Client: The target is the double-stranded RNA-binding domain of ribonuclease 3 from Mycoplasmoides gallisepticum. Its sequence is: DYKSIFQEIIHSTGLNMKIHYERTYDRQKNLHTVSLYAGGIMYGEGKDSSTHKAEIKAAKEAISKFRG

The starting binder is a nanobody: QVQLVESGGGLVQPGGSLRLSCAASGFTFKEFKRLLMGWFRQAPGQGLEAVAAISANGGFIYYADSVKGRFTISRDNSKNTLYLQMNSLRAEDTAVYYCAAKDVYYYGLSGGVTYWGQGTLVTVSS

This is the structural model for those sequences.
């Protein structure tokens, strides 16, 4: 689960950063957008018709910032 | 053997600049893609404070609030070297600065081995 992996990565830094997911929905396009933050900085964004899939996409992008 | 060697510390007046370097051996930055590198400092009578950190691909960068806008972390993977550019130095920045390297995601458990340098002293004084 990419969300769990990202959480473990952030915790392993020892920097005590807080993880926050921001979710929005565009009804016209049936499109969820999820933005993933750590320490107030956005590290990933995902878009999908499913909120869960959008979250997974955001987490996958965020992980790539550490393992690229 | 993994070794981290800091250099570039010294005495500087308030408002001045220093550039710290950390040369790594025993691994290459290019080959260790999960490696988080950073700078920590310890002032007299204080605990250890994380100053800045950077991921292997530069996609993650952290700065302590006390140094944002004044310090810049960077890395040169071809030289296996981590840098900290310190501008607008203040007396409060006086500390021993340590280079550290850590495998951010260690298989099976968070928190792999952390490697530390011996430190370099930065003194900011009139």
């Amino acid at each position: 689960d990419y969300k769990s992996i990202f959480q473990e990565i952030i915790h392993s830094t020892g920097l005590n950063m807080k993880i926050h997911y921001e979710r929005t929905y565009d009804r016209q396009k049936n499109l969820h957008t999820v933005s993933l933050y750590a320490g107030g900085i956005m590290y990933g964004e995902g878009k999908d018709s499913s909120t869960h899939k959008a979250e997974i996409k955001a987490a996958k992008e965020a992980i790539s910032k550490f393992r690229g | 053997q993994v070794q981290l060697v800091e250099s570039g510390g010294g005495l500087v007046q308030p408002g001045g600049s220093l550039r710290l370097s950390c040369a790594a051996s025993g691994f290459t930055f290019k080959e260790f893609k999960r490696l988080l590198m950073g700078w920590f400092r310890q002032a007299p009578g204080q605990g250890l404070e994380a100053v800045a950190a950077i991921s292997a691909n530069g996609g993650f960068i952290y700065y302590a609030d006390s140094v944002k806008g004044r310090f810049t972390i960077s890395r040169d993977n071809s030289k296996n070297t981590l840098y900290l550019q310190m501008n607008s130095l203040r007396a409060e920045d006086t500390a021993v600065y340590y280079c550290a390297a850590k495998d951010v995601y260690y298989y099976g458990l968070s928190g792999g081995v952390t490697y530390w340098g011996q430190g370099t002293l930065v003194t900011v004084s009139s």

Which site are we discussing?

Consultant: A mostly helical surface, covering target Ile5, Glu8, Ile9, Ser12, Thr13 and Ser64 through Arg67, with Tyr43 on a strand and Leu15, Met17 and Gly68 in loops. All structures and outcomes here are computed, with no laboratory measurement. Numbering is sequential along each chain, rather than by antibody convention, and residues are the binder's unless I assign them to the target.

Client: How does the variant with tyrosine in place of Ala53 and leucine in place of Lys102 compare with the start?

Consultant: It is predicted to far outperform the start, which has no reliable pose. Tyr53, in the CDR2 loop, lies against target Thr13 and Leu15 and hydrogen-bonds to that threonine's backbone. Leu102, in CDR3, meets target Ser12. Both plausibly add useful nonpolar surface, and both carry forward into the incumbent, our best design so far.

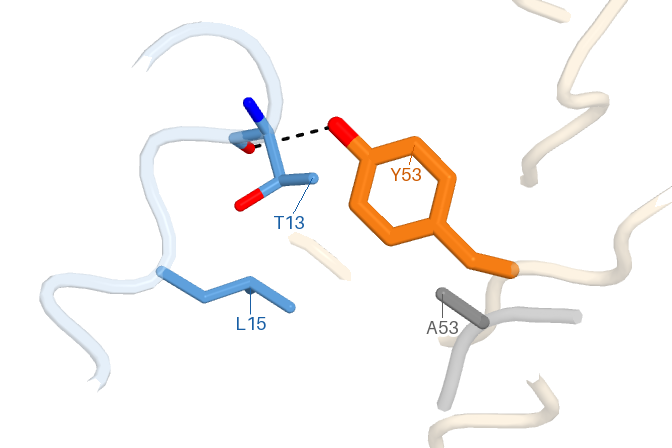
Tyrosine in place of Ala53 beside target Thr13 and Leu15, with the old side chain gray, the new orange and target residues blue. The close-ups each come from a single predicted structure, whose polar contacts are dashed; only those that persist from model to model count as bonds in the text.

Client: Does arginine in place of Leu102, with isoleucine in place of Val104, gain or lose affinity?

Consultant: It loses much predicted affinity, so the incumbent stays. Arg102 still meets target Ser12, but Ile104 rests on target Phe66, giving up valine's packing and backbone hydrogen bond with target Arg67. That loss or the added charge could be responsible.

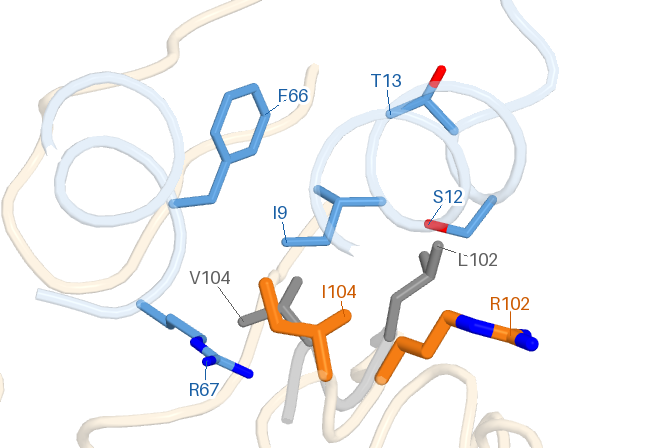
Isoleucine in place of Val104 and arginine in place of Leu102, near target Ser12, Phe66 and Arg67.

Client: Is aspartate in place of Leu102, with phenylalanine in place of Val113, harmful or helpful?

Consultant: Very harmful, the predictions suggest. Leu102 touches target Ser12 in the incumbent, while Val113, also in CDR3, has no steady partner. The variant has no dependable pose to inspect, though burying aspartate's charge could be costly.

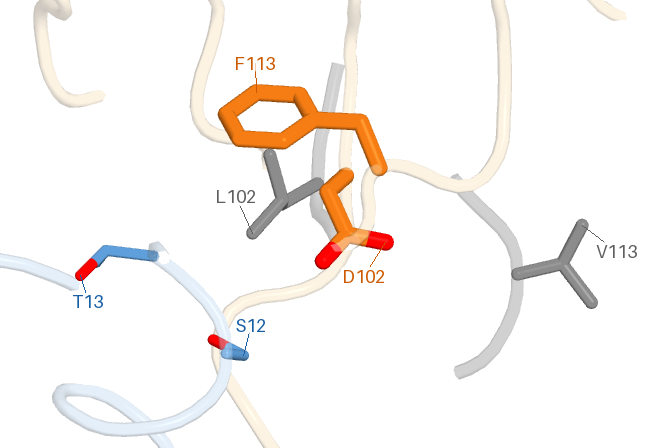
Aspartate in place of Leu102 and phenylalanine in place of Val113, overlaid on the earlier pose by target Ser12 and Thr13.

Client: Suppose we put tyrosine in place of Phe60 and glutamine in place of Gly108. What happens?

Consultant: Binding is expected to weaken greatly, with no settled pose. Phe60, in CDR2, sits against target Met17, Tyr43 and Phe66, a hydrophobic patch that may not welcome a hydroxyl. Gly108, in CDR3, grazes target Ile5 and Glu8, and a side chain there might strain the loop.

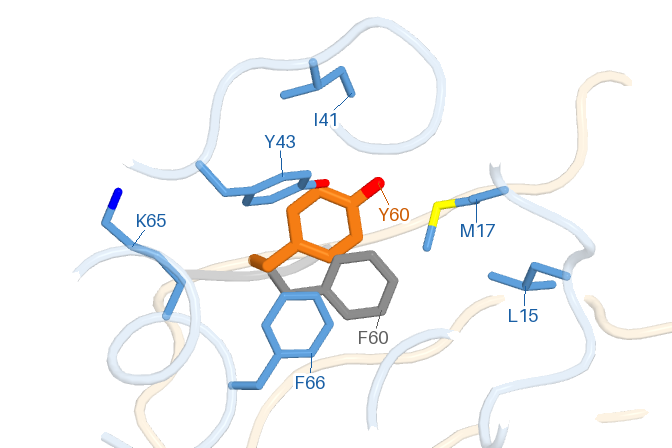
Tyrosine in place of Phe60, overlaid on the earlier pose by target Met17, Tyr43 and Phe66.

Client: Could threonine in place of Asn57, with phenylalanine in place of Val113, boost binding?

Consultant: Yes, predicted binding improves, and this becomes the incumbent. Thr57, in CDR2, keeps contact with target Gly68 but lacks asparagine's hydrogen bond to the target Ser64 backbone, and Ser55 stops touching target Phe66. The larger Phe113 reaches target Thr13, which may outweigh those losses. This also casts suspicion on aspartate in the earlier Phe113 variant.

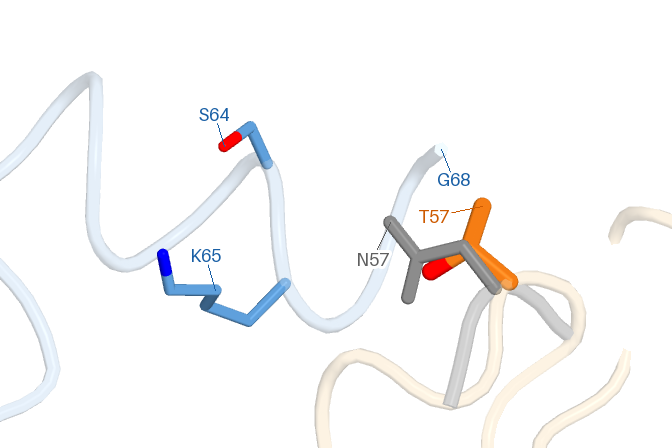
Threonine in place of Asn57, near target Ser64, Lys65 and Gly68.

Client: How does valine in place of Phe60, with glycine in place of Val104, compare with the incumbent?

Consultant: It falls far short in the predictions, and its placement is uncertain. Valine probably cannot fill the ring's space against target Met17, Tyr43 and Phe66, while glycine removes a side chain that rests on target Phe66 and Arg67.

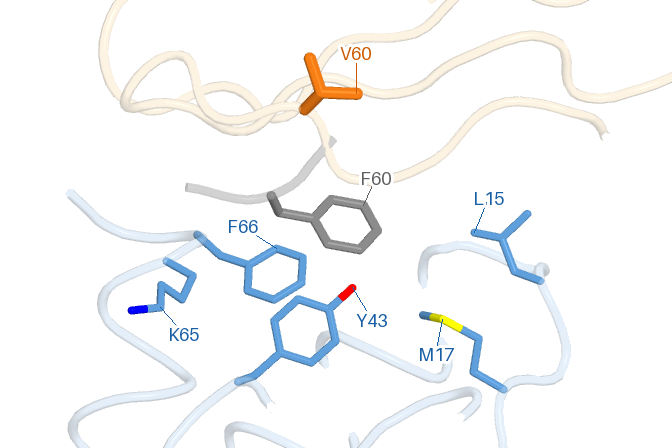
Valine in place of Phe60, overlaid on the earlier pose by target Met17, Tyr43 and Phe66.

Client: Does glutamine in place of Ser55, with aspartate in place of Tyr105, gain or lose affinity?

Consultant: Computed affinity drops sharply, and no reliable pose emerges. Ser55, in CDR2, hydrogen-bonds to the target Lys65 backbone, where glutamine may be too long. Tyr105, in CDR3, lies against target Arg67, and an opposite charge need not make up for a ring's packing.

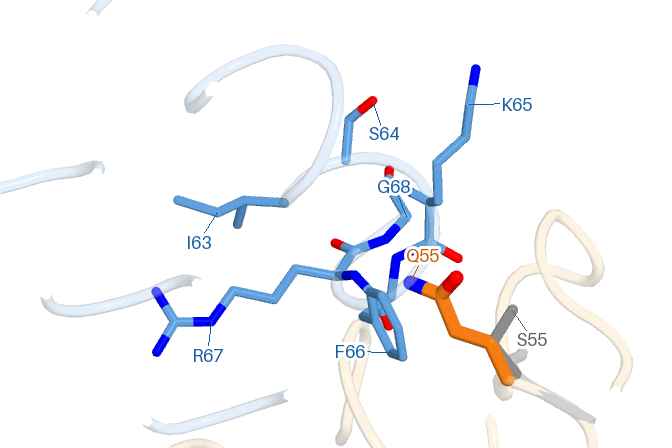
Glutamine in place of Ser55, overlaid on the earlier pose by target Ser64, Lys65 and Phe66.

Client: Is alanine in place of Tyr53, with arginine in place of Leu109, harmful or helpful?

Consultant: Harmful, as modelled. Alanine loses tyrosine's hydrogen bond and packing at target Thr13 and Leu15, and Arg109, in CDR3, loses leucine's faint touch on target Glu8. Leu36 and Phe60 pick up target Thr13 and Leu15 respectively, apparently without fully compensating.

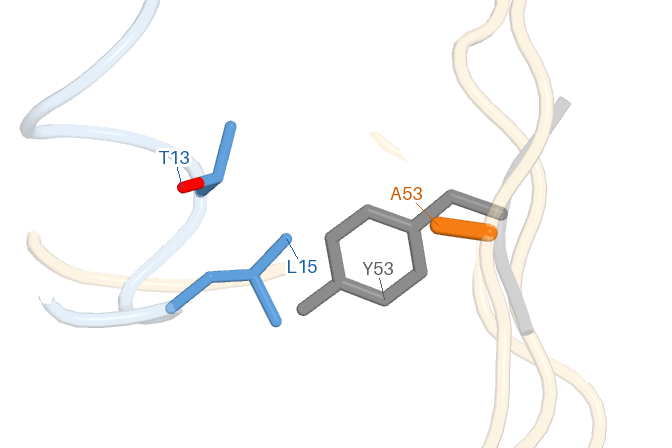
Alanine in place of Tyr53, near target Thr13 and Leu15.

Client: Suppose we introduce isoleucine in place of Leu36 and phenylalanine in place of Tyr105. What then?

Consultant: Predicted binding weakens greatly, leaving no trustworthy pose. In the incumbent, Leu36 of CDR1 only brushes target Thr13, and Tyr105 leans on target Arg67. These contacts don't explain such a large effect from conservative substitutions.

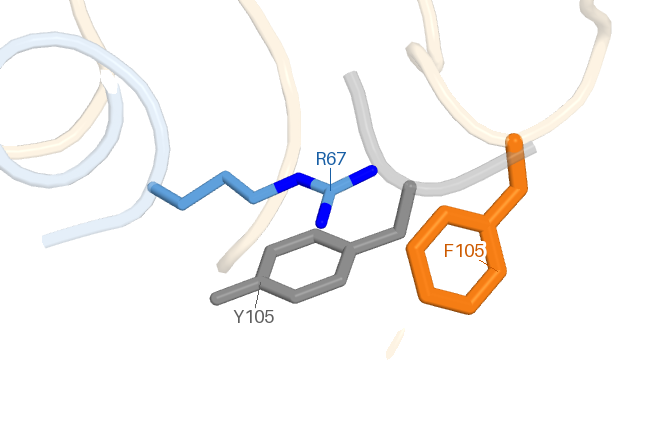
Phenylalanine in place of Tyr105, overlaid on the earlier pose by target Arg67.

Client: Could proline in place of Phe60, with arginine in place of Tyr105, boost binding?

Consultant: No, it is expected to reduce binding severely, and the pose is unresolved. Proline removes the aromatic ring from the target's hydrophobic patch and may distort the backbone, while Arg105 could repel target Arg67.

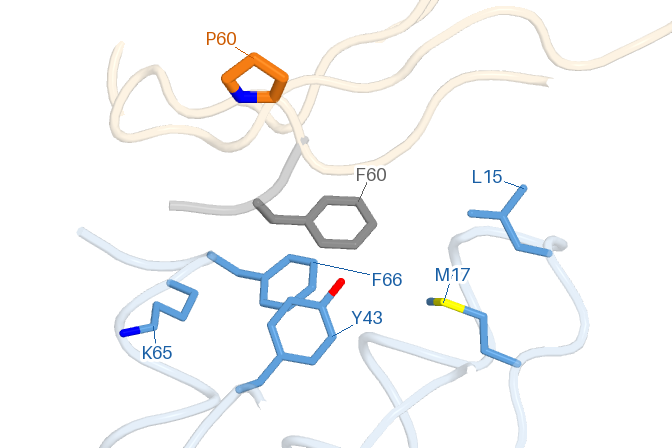
Proline in place of Phe60, overlaid on the earlier pose by target Met17, Tyr43 and Phe66.

Client: How does arginine in place of both Gly108 and Gly112 compare with the incumbent?

Consultant: It is predicted to fall far short. Arg108 loses glycine's glancing contact with target Glu8 and forms no steady salt bridge, while Arg112 merely skims target Ser12, as glycine does. The contacts explain little; perhaps CDR3 needs glycine's flexibility.

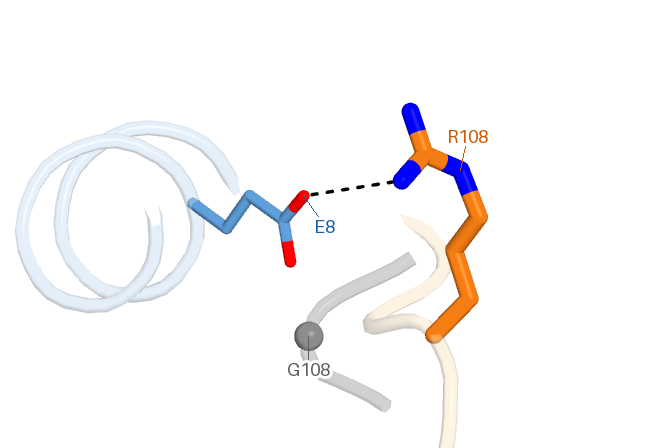
Arginine in place of Gly108, near target Glu8.

Client: Does asparagine in place of Phe60, with arginine in place of Gly108, gain or lose affinity?

Consultant: It loses a great deal of modelled affinity and has no dependable pose. A small polar amide seems a poor match for target Met17, Tyr43 and Phe66, though replacing the glycine near target Glu8 may also contribute.

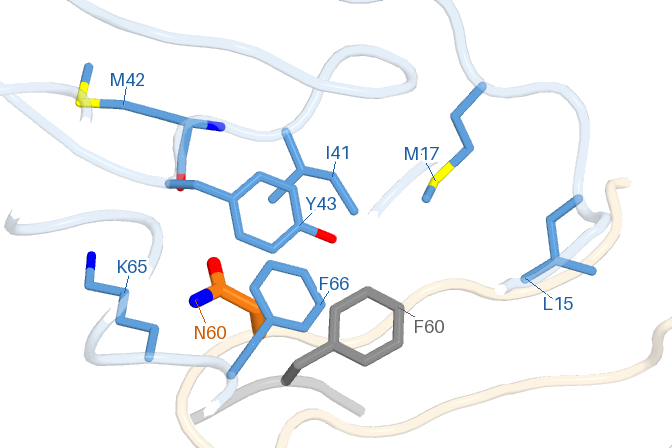
Asparagine in place of Phe60, near target Met17, Tyr43 and Phe66.

Client: Is alanine in place of Tyr53, with tyrosine in place of Ser110, harmful or helpful?

Consultant: Harmful, by prediction. Position 53 again loses target Thr13 and Leu15, while CDR3 position 110 has no steady contact either way. Leu36, Phe60 and Tyr107 gain contacts without rescuing the variant. Two similar results with Ala53 suggest that the tyrosine matters.

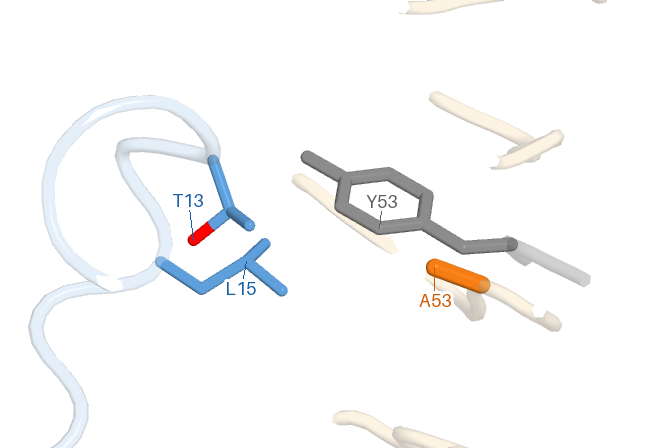
Alanine in place of Tyr53, beside target Thr13 and Leu15.

Client: Suppose we use methionine in place of Tyr62 and arginine in place of Leu109. What happens to binding?

Consultant: It is expected to weaken greatly. Met62, in CDR2, still meets target Leu15, Arg109 loses only a light touch on target Glu8, and Gly112 gains a backbone hydrogen bond with target Ser12. The contacts leave the drop unexplained, although a rigid ring may fit better than flexible methionine.

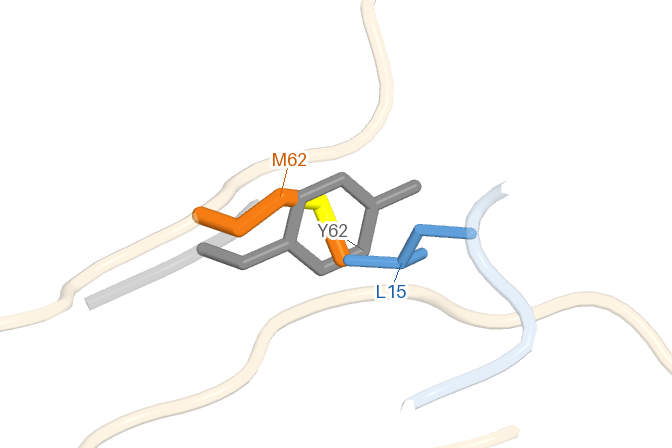
Methionine in place of Tyr62, near target Leu15.

Client: Could lysine in place of Leu102, with leucine in place of Phe113, boost binding?

Consultant: No, computed binding falls steeply. Lys102 still touches target Ser12 and adds a hydrogen bond to its backbone, and Ser55 regains target Phe66, but Leu113 loses target Thr13. The missing ring, the charge at 102 or both may outweigh the gains.

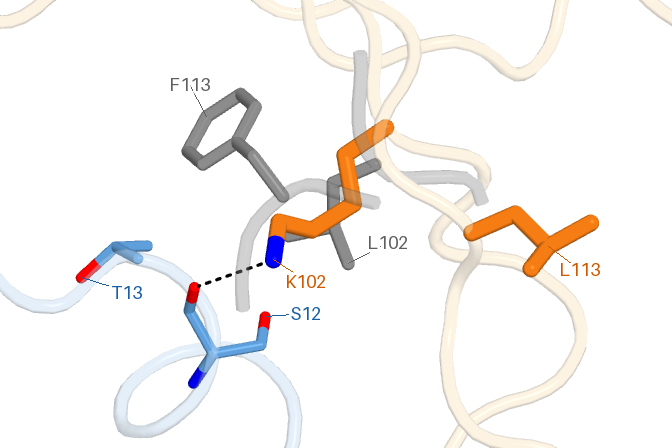
Lysine in place of Leu102 and leucine in place of Phe113, near target Ser12 and Thr13.

Client: How does asparagine in place of Thr57, with proline in place of Leu109, compare with the incumbent?

Consultant: It is predicted to outperform the incumbent, and both substitutions are kept. Asn57 restores the hydrogen bond to the target Ser64 backbone while still touching target Gly68. Pro109 gives up leucine's brush with target Glu8 but may shape CDR3, where Gly112 gains a backbone hydrogen bond with target Ser12. That bond also appears in the Met62 variant, so it cannot guarantee improvement.

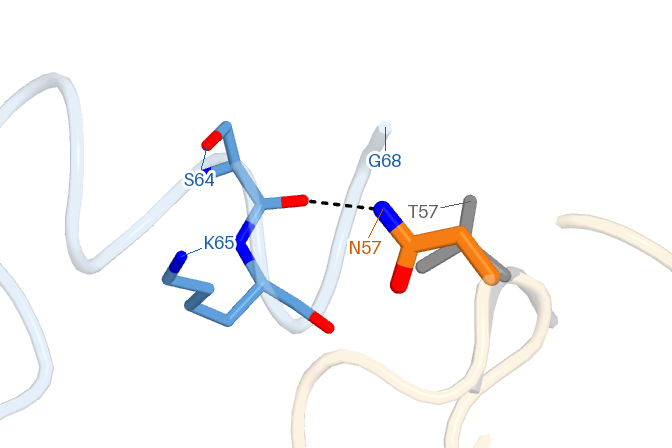
Asparagine in place of Thr57, near target Ser64, Lys65 and Gly68.

Client: Which design is best overall?

Consultant: That last variant, which ranks far above the start and has a confidently predicted interface. It differs from the start by Tyr53, Leu102, Pro109 and Phe113: QVQLVESGGGLVQPGGSLRLSCAASGFTFKEFKRLLMGWFRQAPGQGLEAVAYISANGGFIYYADSVKGRFTISRDNSKNTLYLQMNSLRAEDTAVYYCAALDVYYYGPSGGFTYWGQGTLVTVSS

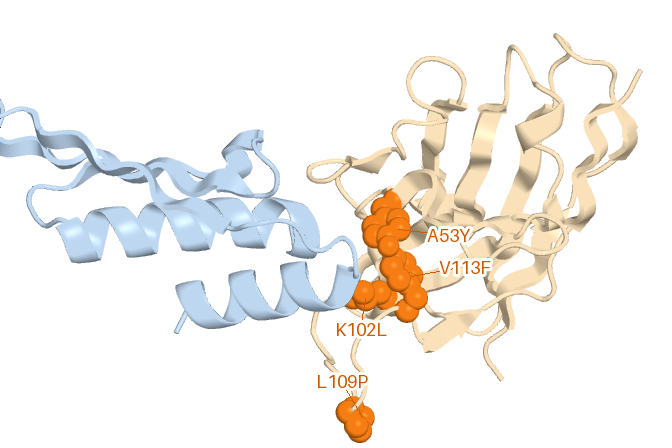
The final complex, with the target pale blue, the binder pale orange and side chains differing from the start as orange spheres.

Client: What does this target want from a binder?

Consultant: The predictions favor aromatic and nonpolar packing, supported by hydrogen bonds to the target's backbone. In CDR2, that means Phe60 against target Met17, Tyr43 and Phe66, Tyr53 on target Thr13 and Leu15, and Tyr62 on target Leu15. Small, polar Ser55 and Asn57 bond to the backbone at target Lys65 and Ser64. In CDR3, Leu102 and Phe113 cover target Ser12 and Thr13, while Val104, Tyr105 and Tyr107 gather around target Arg67.

The predictions disfavor replacing Phe60 or Tyr105, shrinking Tyr53, putting a charge at 102 and adding bulk at Gly108 or Gly112. Because the substitutions come in pairs, each single-position preference remains an inference.